The target is bacterial ferrous iron transport protein A.

Target sequence: MASAQDLLNRHPSLNHLESRKVSSHVQRPDGEWVRHTLMLEGLDVPFVFRRQKPYRSLIGARVNLTYYRQTEEVAGIEFESMKVVRIKRA

Starting antibody Fv, with heavy and light chains each numbered sequentially: VH: QVQLVQSGAEVKKPGASVKVSCKAFGYTFTKYTIHWVRQAPGQGLEWVGWINPKSGYTNYAQKFQGRVTMTRDTSISTAYMELSRLRSDDTAVYYCARLTSSSPTSGIWGQGTMVTVSS VL: DIQMTQSPSSVSASVGDRVTIACRASESVDDDLNWYQQRPGKAPQLLIYAADKLQSGVPSRFSGSGSGTDFTLTINSLQPEDFATYYCQQQNTELPTFGGGTKLEIK

Here is the predicted structure of the unmutated complex.
């Protein structure tokens, strides 16, 4: 399975994935936002975005994503994730 | 009463940096996102970025990536925006604000800080 | 980033008129659209949130409508204090954006 790193290497400023199946979708409050974390089938890095509202679960849906790598801090510890700047159902 | 009070006007030369402060009163500072929005003379509103005061997590508009740094000091309920490598088109009033409408006190803006960049 | 386009950029109207201002998003923002009023020399003030909900203390002559990409702000029976600049703003994504503004002037 192609890794998120392989896709990032092909797109130096932004990266894009087409028709990827969502294998998990966690939604947690983050202040005034809902933090959405997706895992995509065959990839082992999280894809993260924030919205005003929770969504119905995207598990099993296919999505198109535009994203870039970022570092997030949780409890003082830095983690790499993919920040989703655009997501649409395929 | 809920309010955001900003530091005073700044005059800077091109290439310098400016740091604007925004002190919160009347609410739990760490509960709400602080946005920064600027407005050049005679122009519209332009979003610069936001900070989550509890975690320190930031989002910046792509235009400002690499030049803006947003921080906060939770002990004094104060947010900061620092803009570096200033140029004349950074001349604007800079506002801090709570923009979300999910709070009974949403829509609260600071009074604005005029930053003038001239040679 | 999601682009927000307002039209018109300015409008001239008289006290008592009905005015409609449009805002279009480059992508769907669902109902996560706010409207602000800004009087000269003042900070903006929230009028409408979630596309069609009035902020507390805002007169009922203001109304908002729309979802997805096309939104309108309507002001019924303009009052002298309504002559200001109006901005739409999306907060669907964590990278909010504003429209270019609509200046409402007295005819």

Every structure and outcome here is computed, with a prediction model's interface score standing in for any experiment.

## Light Thr93→Glu

The first mutant carries Thr93→Glu in light CDR3, and the predicted effect is negative. The threonine only grazes the target's Trp33, Arg50 and Arg51. An acid might seem suited to those arginines, but the mutant has no reliable pose, so its contacts cannot explain the loss. The starting design remains the reference, the best design so far.

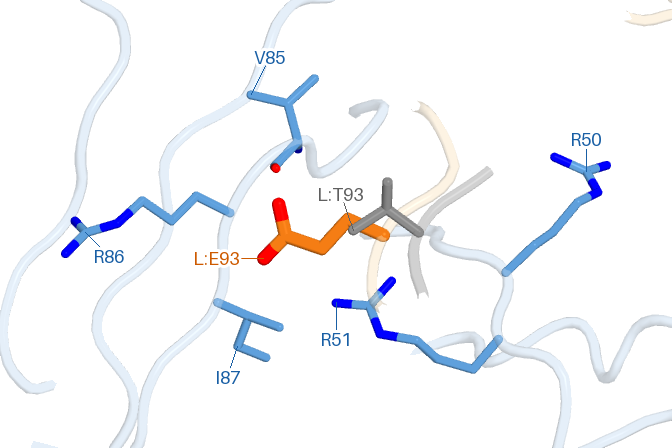
Light Thr93→Glu, with the old side chain in gray, the new one in orange, and target residues including Arg50, Arg51 and Val85 in blue. Throughout, dashed lines are the polar contacts of just the one model drawn; the text follows the consensus of the predictions, so the two can differ.

## Light Asn92→Phe

One position earlier, light Asn92→Phe is expected to enhance affinity. The asparagine hardly reaches target Arg51, whereas the phenylalanine rests against both Arg51 and Tyr55, probably because a flat ring suits their flat side chains. Light Asp30 also gains a hydrogen bond to target Tyr55, while heavy Thr33 loses its backbone bond to target Glu32. This mutant becomes the reference.

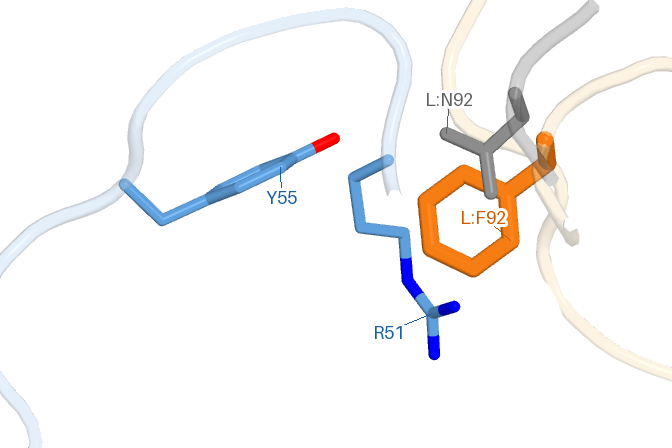
Light Asn92→Phe beside target Arg51 and Tyr55.

## Light Glu94→Phe

In the same loop, light Glu94→Phe is predicted to be severely damaging. The glutamate forms a salt bridge with target Arg50, hydrogen-bonds to its backbone, and lies against target Trp33, Phe49 and Lys83. Phenylalanine can supply neither the charge nor the hydrogen bond, which may be why the mutant cannot be placed with confidence.

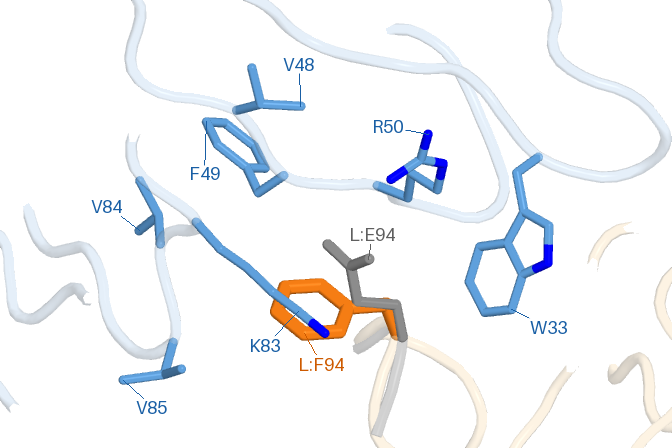
Light Glu94→Phe laid onto the reference pose, among target Trp33, Phe49, Arg50 and Lys83.

## Light Asp32→Trp

With Asp32→Trp in light CDR1, the modelled interaction gets much weaker. The aspartate sits against target Gln52 and pairs with the positive charge of target Lys53. Tryptophan removes the acid and adds a large ring system, either of which could explain why no convincing complex emerges.

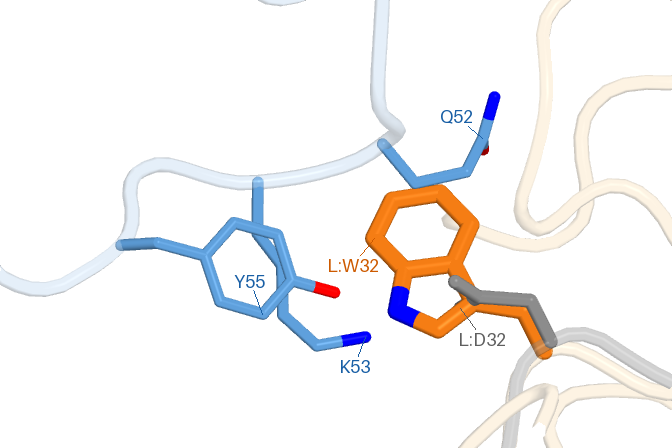
Light Asp32→Trp overlaid on the reference pose, with target Gln52, Lys53 and Tyr55.

## Heavy Ser101→Val

Ser101→Val in heavy CDR3 is predicted to be tolerated, with little change either way. Serine and valine both just brush target Gln52, so the added hydrophobic surface seems to find little use. Heavy Thr33 recovers its backbone hydrogen bond to target Glu32, but the edit is not kept.

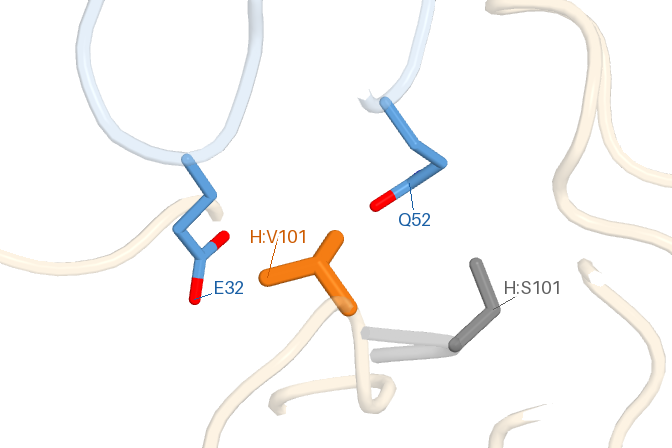
Heavy Ser101→Val near target Glu32 and Gln52.

## Light Asp31→Pro

The light Asp31→Pro mutant is far inferior by the score. Like its CDR1 neighbour, this aspartate makes a salt bridge with target Lys53. Proline takes away the charge and restricts the loop's backbone. Both may matter, though the resulting pose is too uncertain to tell them apart.

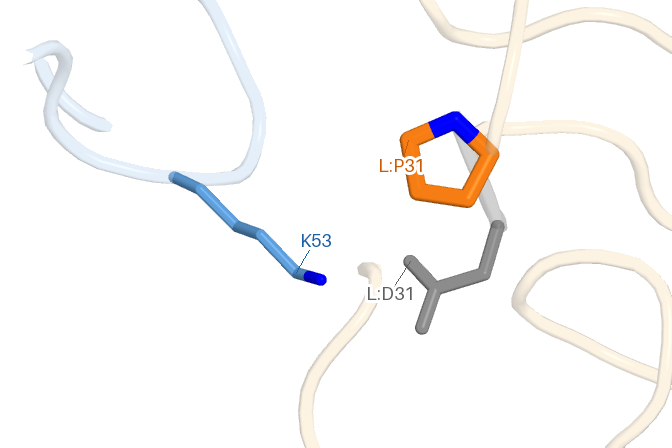
Light Asp31→Pro with target Lys53.

## Light Thr93→Ile

Back in light CDR3, Thr93→Ile has a neutral predicted effect. Where threonine made only glancing contact, isoleucine settles against target Phe49 and Val85. Heavy Thr33 and Ser102 gain contacts too, but heavy Trp50 loses its packing with target Trp33, and heavy Asn59 and light Glu94 lose contacts with target Lys83. The changes appear to cancel, and the reference stands. This partly hydrophobic spot seems to accept a nonpolar side chain more readily than an acid.

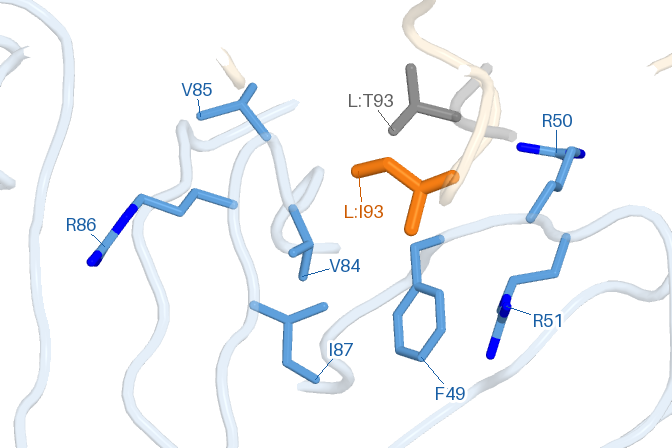
Light Thr93→Ile among target Phe49, Arg50, Arg51 and Val85.

## Heavy Ser106→Phe

Ser106→Phe in heavy CDR3 is expected to reduce affinity sharply. The serine has no lasting contact with the target and the mutant has no dependable pose, so contacts offer no explanation. One possibility is that a bulky ring disturbs the shape of the loop.

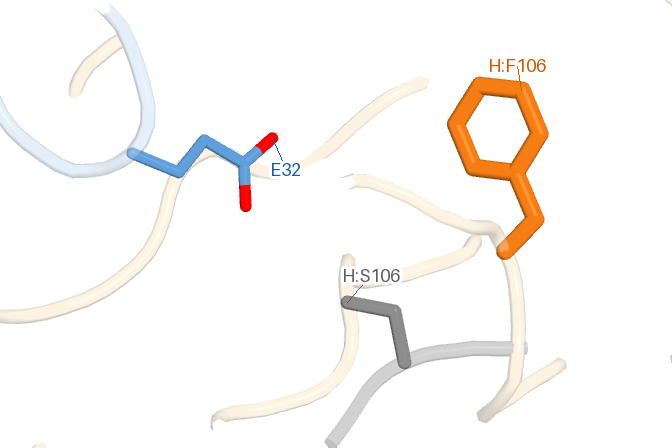
Heavy Ser106→Phe superimposed on the reference pose, with target Glu32.

## Light Asp30→Pro

Asp30→Pro in light CDR1 makes the modelled interaction weaker. The aspartate hydrogen-bonds to target Tyr55, while proline makes no consistent contact. Losing that bond, perhaps along with some loop flexibility, apparently outweighs the return of the backbone bond between heavy Thr33 and target Glu32.

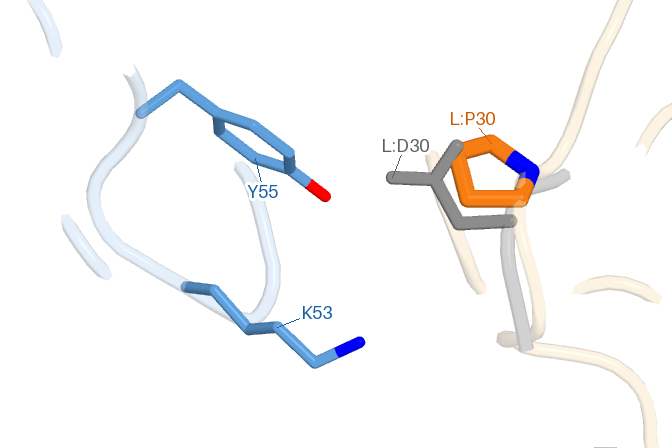
Light Asp30→Pro near target Lys53 and Tyr55.

## Heavy Ser102→Arg

Ser102→Arg in heavy CDR3 is predicted to be advantageous. The serine scarcely meets target Gln52, but the longer arginine lies against it. Heavy Ser101 gains a hydrogen bond to that glutamine and light Asp30 a salt bridge to target Lys53, although light Glu94 loses its packing with target Phe49.

The arginine also puts a positive charge near target Lys53, which would normally be unfavorable. The light CDR1 aspartates around that lysine may soften the repulsion. The edit joins light Phe92 in the new reference.

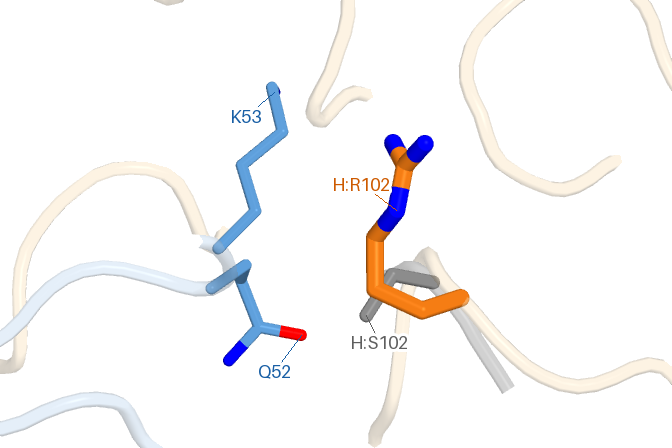
Heavy Ser102→Arg beside target Gln52 and Lys53.

## Light Asp32→Tyr

For light Asp32→Tyr, the predicted effect is strongly negative. The edit removes the acid that touches target Gln52 and pairs with Lys53, and the antibody's placement becomes uncertain. Tyrosine's hydroxyl is apparently no substitute. Taken with the tryptophan result, this suggests that the position needs a small side chain, a negative one, or both.

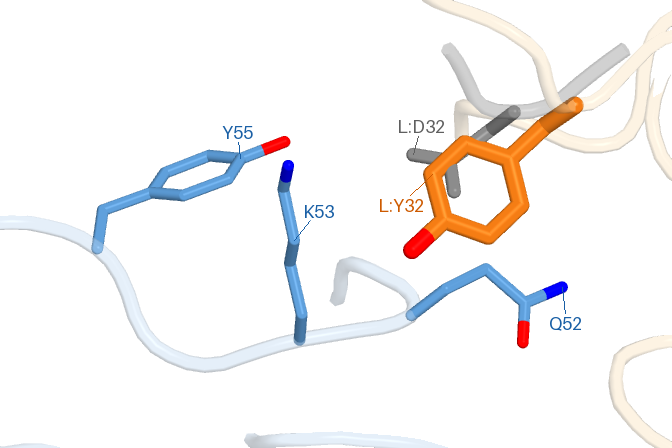
Light Asp32→Tyr with target Gln52, Lys53 and Tyr55.

## Heavy Tyr57→Glu

Tyr57→Glu in heavy CDR2 comes out about level by the score. The tyrosine leans on target Arg50 and hydrogen-bonds to it and to Gln70, and glutamate trades all this for a salt bridge with Arg50.

Backbone hydrogen bonds appear at target Glu32 and Gln52. Meanwhile, heavy Trp50 loses its packing with target Arg50, heavy Asn59 its bond to target Lys83, and light Asp32 its salt bridge to target Lys53. The new charge pair brings no net gain, and the tyrosine stays.

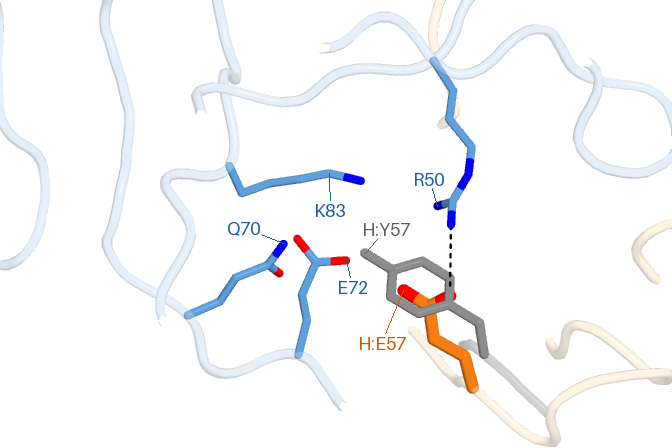
Heavy Tyr57→Glu among target Arg50, Gln70, Glu72 and Lys83.

## Heavy Tyr32→Phe

Tyr32→Phe in heavy CDR1 is expected to leave affinity about the same. Either ring only skims target Glu32, so the hydroxyl appears to contribute little. The reference is unchanged.

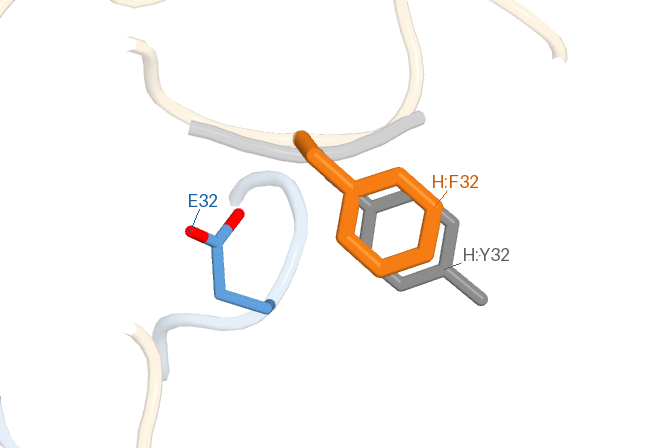
Heavy Tyr32→Phe near target Glu32.

## Light Gln91→Leu

With Gln91→Leu in light CDR3, the modelled interaction gets stronger. The glutamine rested against target Trp33, whereas leucine sits against target Gln52, which also gains a hydrogen bond from heavy Thr100. A nonpolar neighbour may help hold Gln52 where heavy CDR3 can bond to it. The edit is carried into the reference.

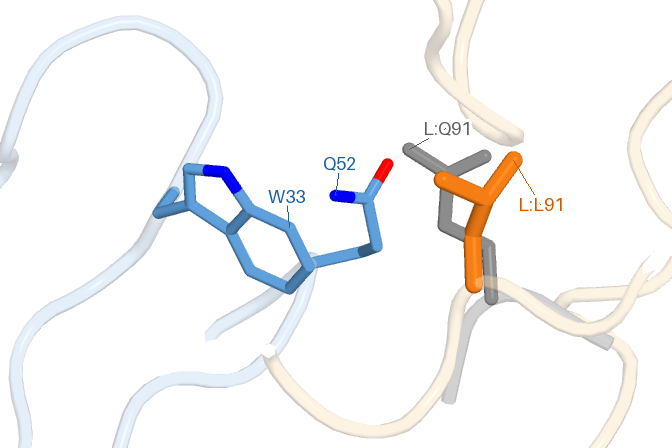
Light Gln91→Leu with target Trp33 and Gln52.

## Heavy Thr100→Lys

Thr100→Lys in heavy CDR3 is inferior by the score. The threonine nestles against target Glu32 and hydrogen-bonds to target Gln52. Lysine could in principle pair with that glutamate, yet it finds no stable partner on the target.

Heavy Tyr32 also loses its packing with target Glu32, and heavy Ser101 its backbone bond to target Gln52. New hydrogen bonds from heavy Thr33 and light Leu91 do not seem to compensate, and the threonine is retained.

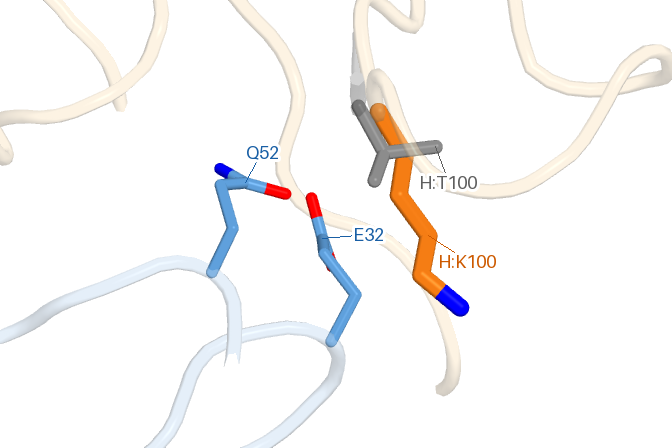
Heavy Thr100→Lys near target Glu32 and Gln52.

## What this target wants

The best design overall combines light Gln91→Leu/Asn92→Phe with heavy Ser102→Arg. It is far superior to the start by the score, and its interface is confidently predicted.

Final sequence: VH: QVQLVQSGAEVKKPGASVKVSCKAFGYTFTKYTIHWVRQAPGQGLEWVGWINPKSGYTNYAQKFQGRVTMTRDTSISTAYMELSRLRSDDTAVYYCARLTSRSPTSGIWGQGTMVTVSS VL: DIQMTQSPSSVSASVGDRVTIACRASESVDDDLNWYQQRPGKAPQLLIYAADKLQSGVPSRFSGSGSGTDFTLTINSLQPEDFATYYCQQLFTELPTFGGGTKLEIK

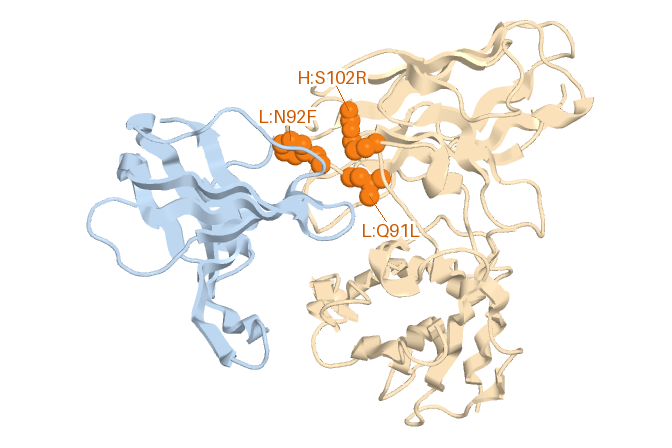
The whole final complex, with the target in pale blue, the binder in pale orange and the side chains that differ from the start as orange spheres.

The predictions favor acidic light-chain residues facing the target's positive charges. Light Asp30, Asp31 and Asp32 gather around target Lys53, light Glu94 pairs with target Arg50 and Lys83, and light Glu27 meets target Arg86. The heavy chain adds aromatic packing, with Trp50 against target Trp33 and Arg50, and Tyr57 against target Arg50 and Glu72.

They also favor close contact around target Arg51 and Gln52. That means an aromatic ring at light 92, a leucine at light 91, the reach of arginine at heavy 102, and a short hydrogen-bonding side chain at heavy 100. There is some latitude elsewhere, since light Ile93 and heavy Phe32, Glu57 and Val101 are each predicted to be tolerated without benefit.

The predictions argue against aromatic rings in place of light Asp32, light Glu94 or heavy Ser106, and against proline at light 30 or 31. They also disfavor glutamate at light 93 and lysine at heavy 100, even though an opposite charge on the target lies near each.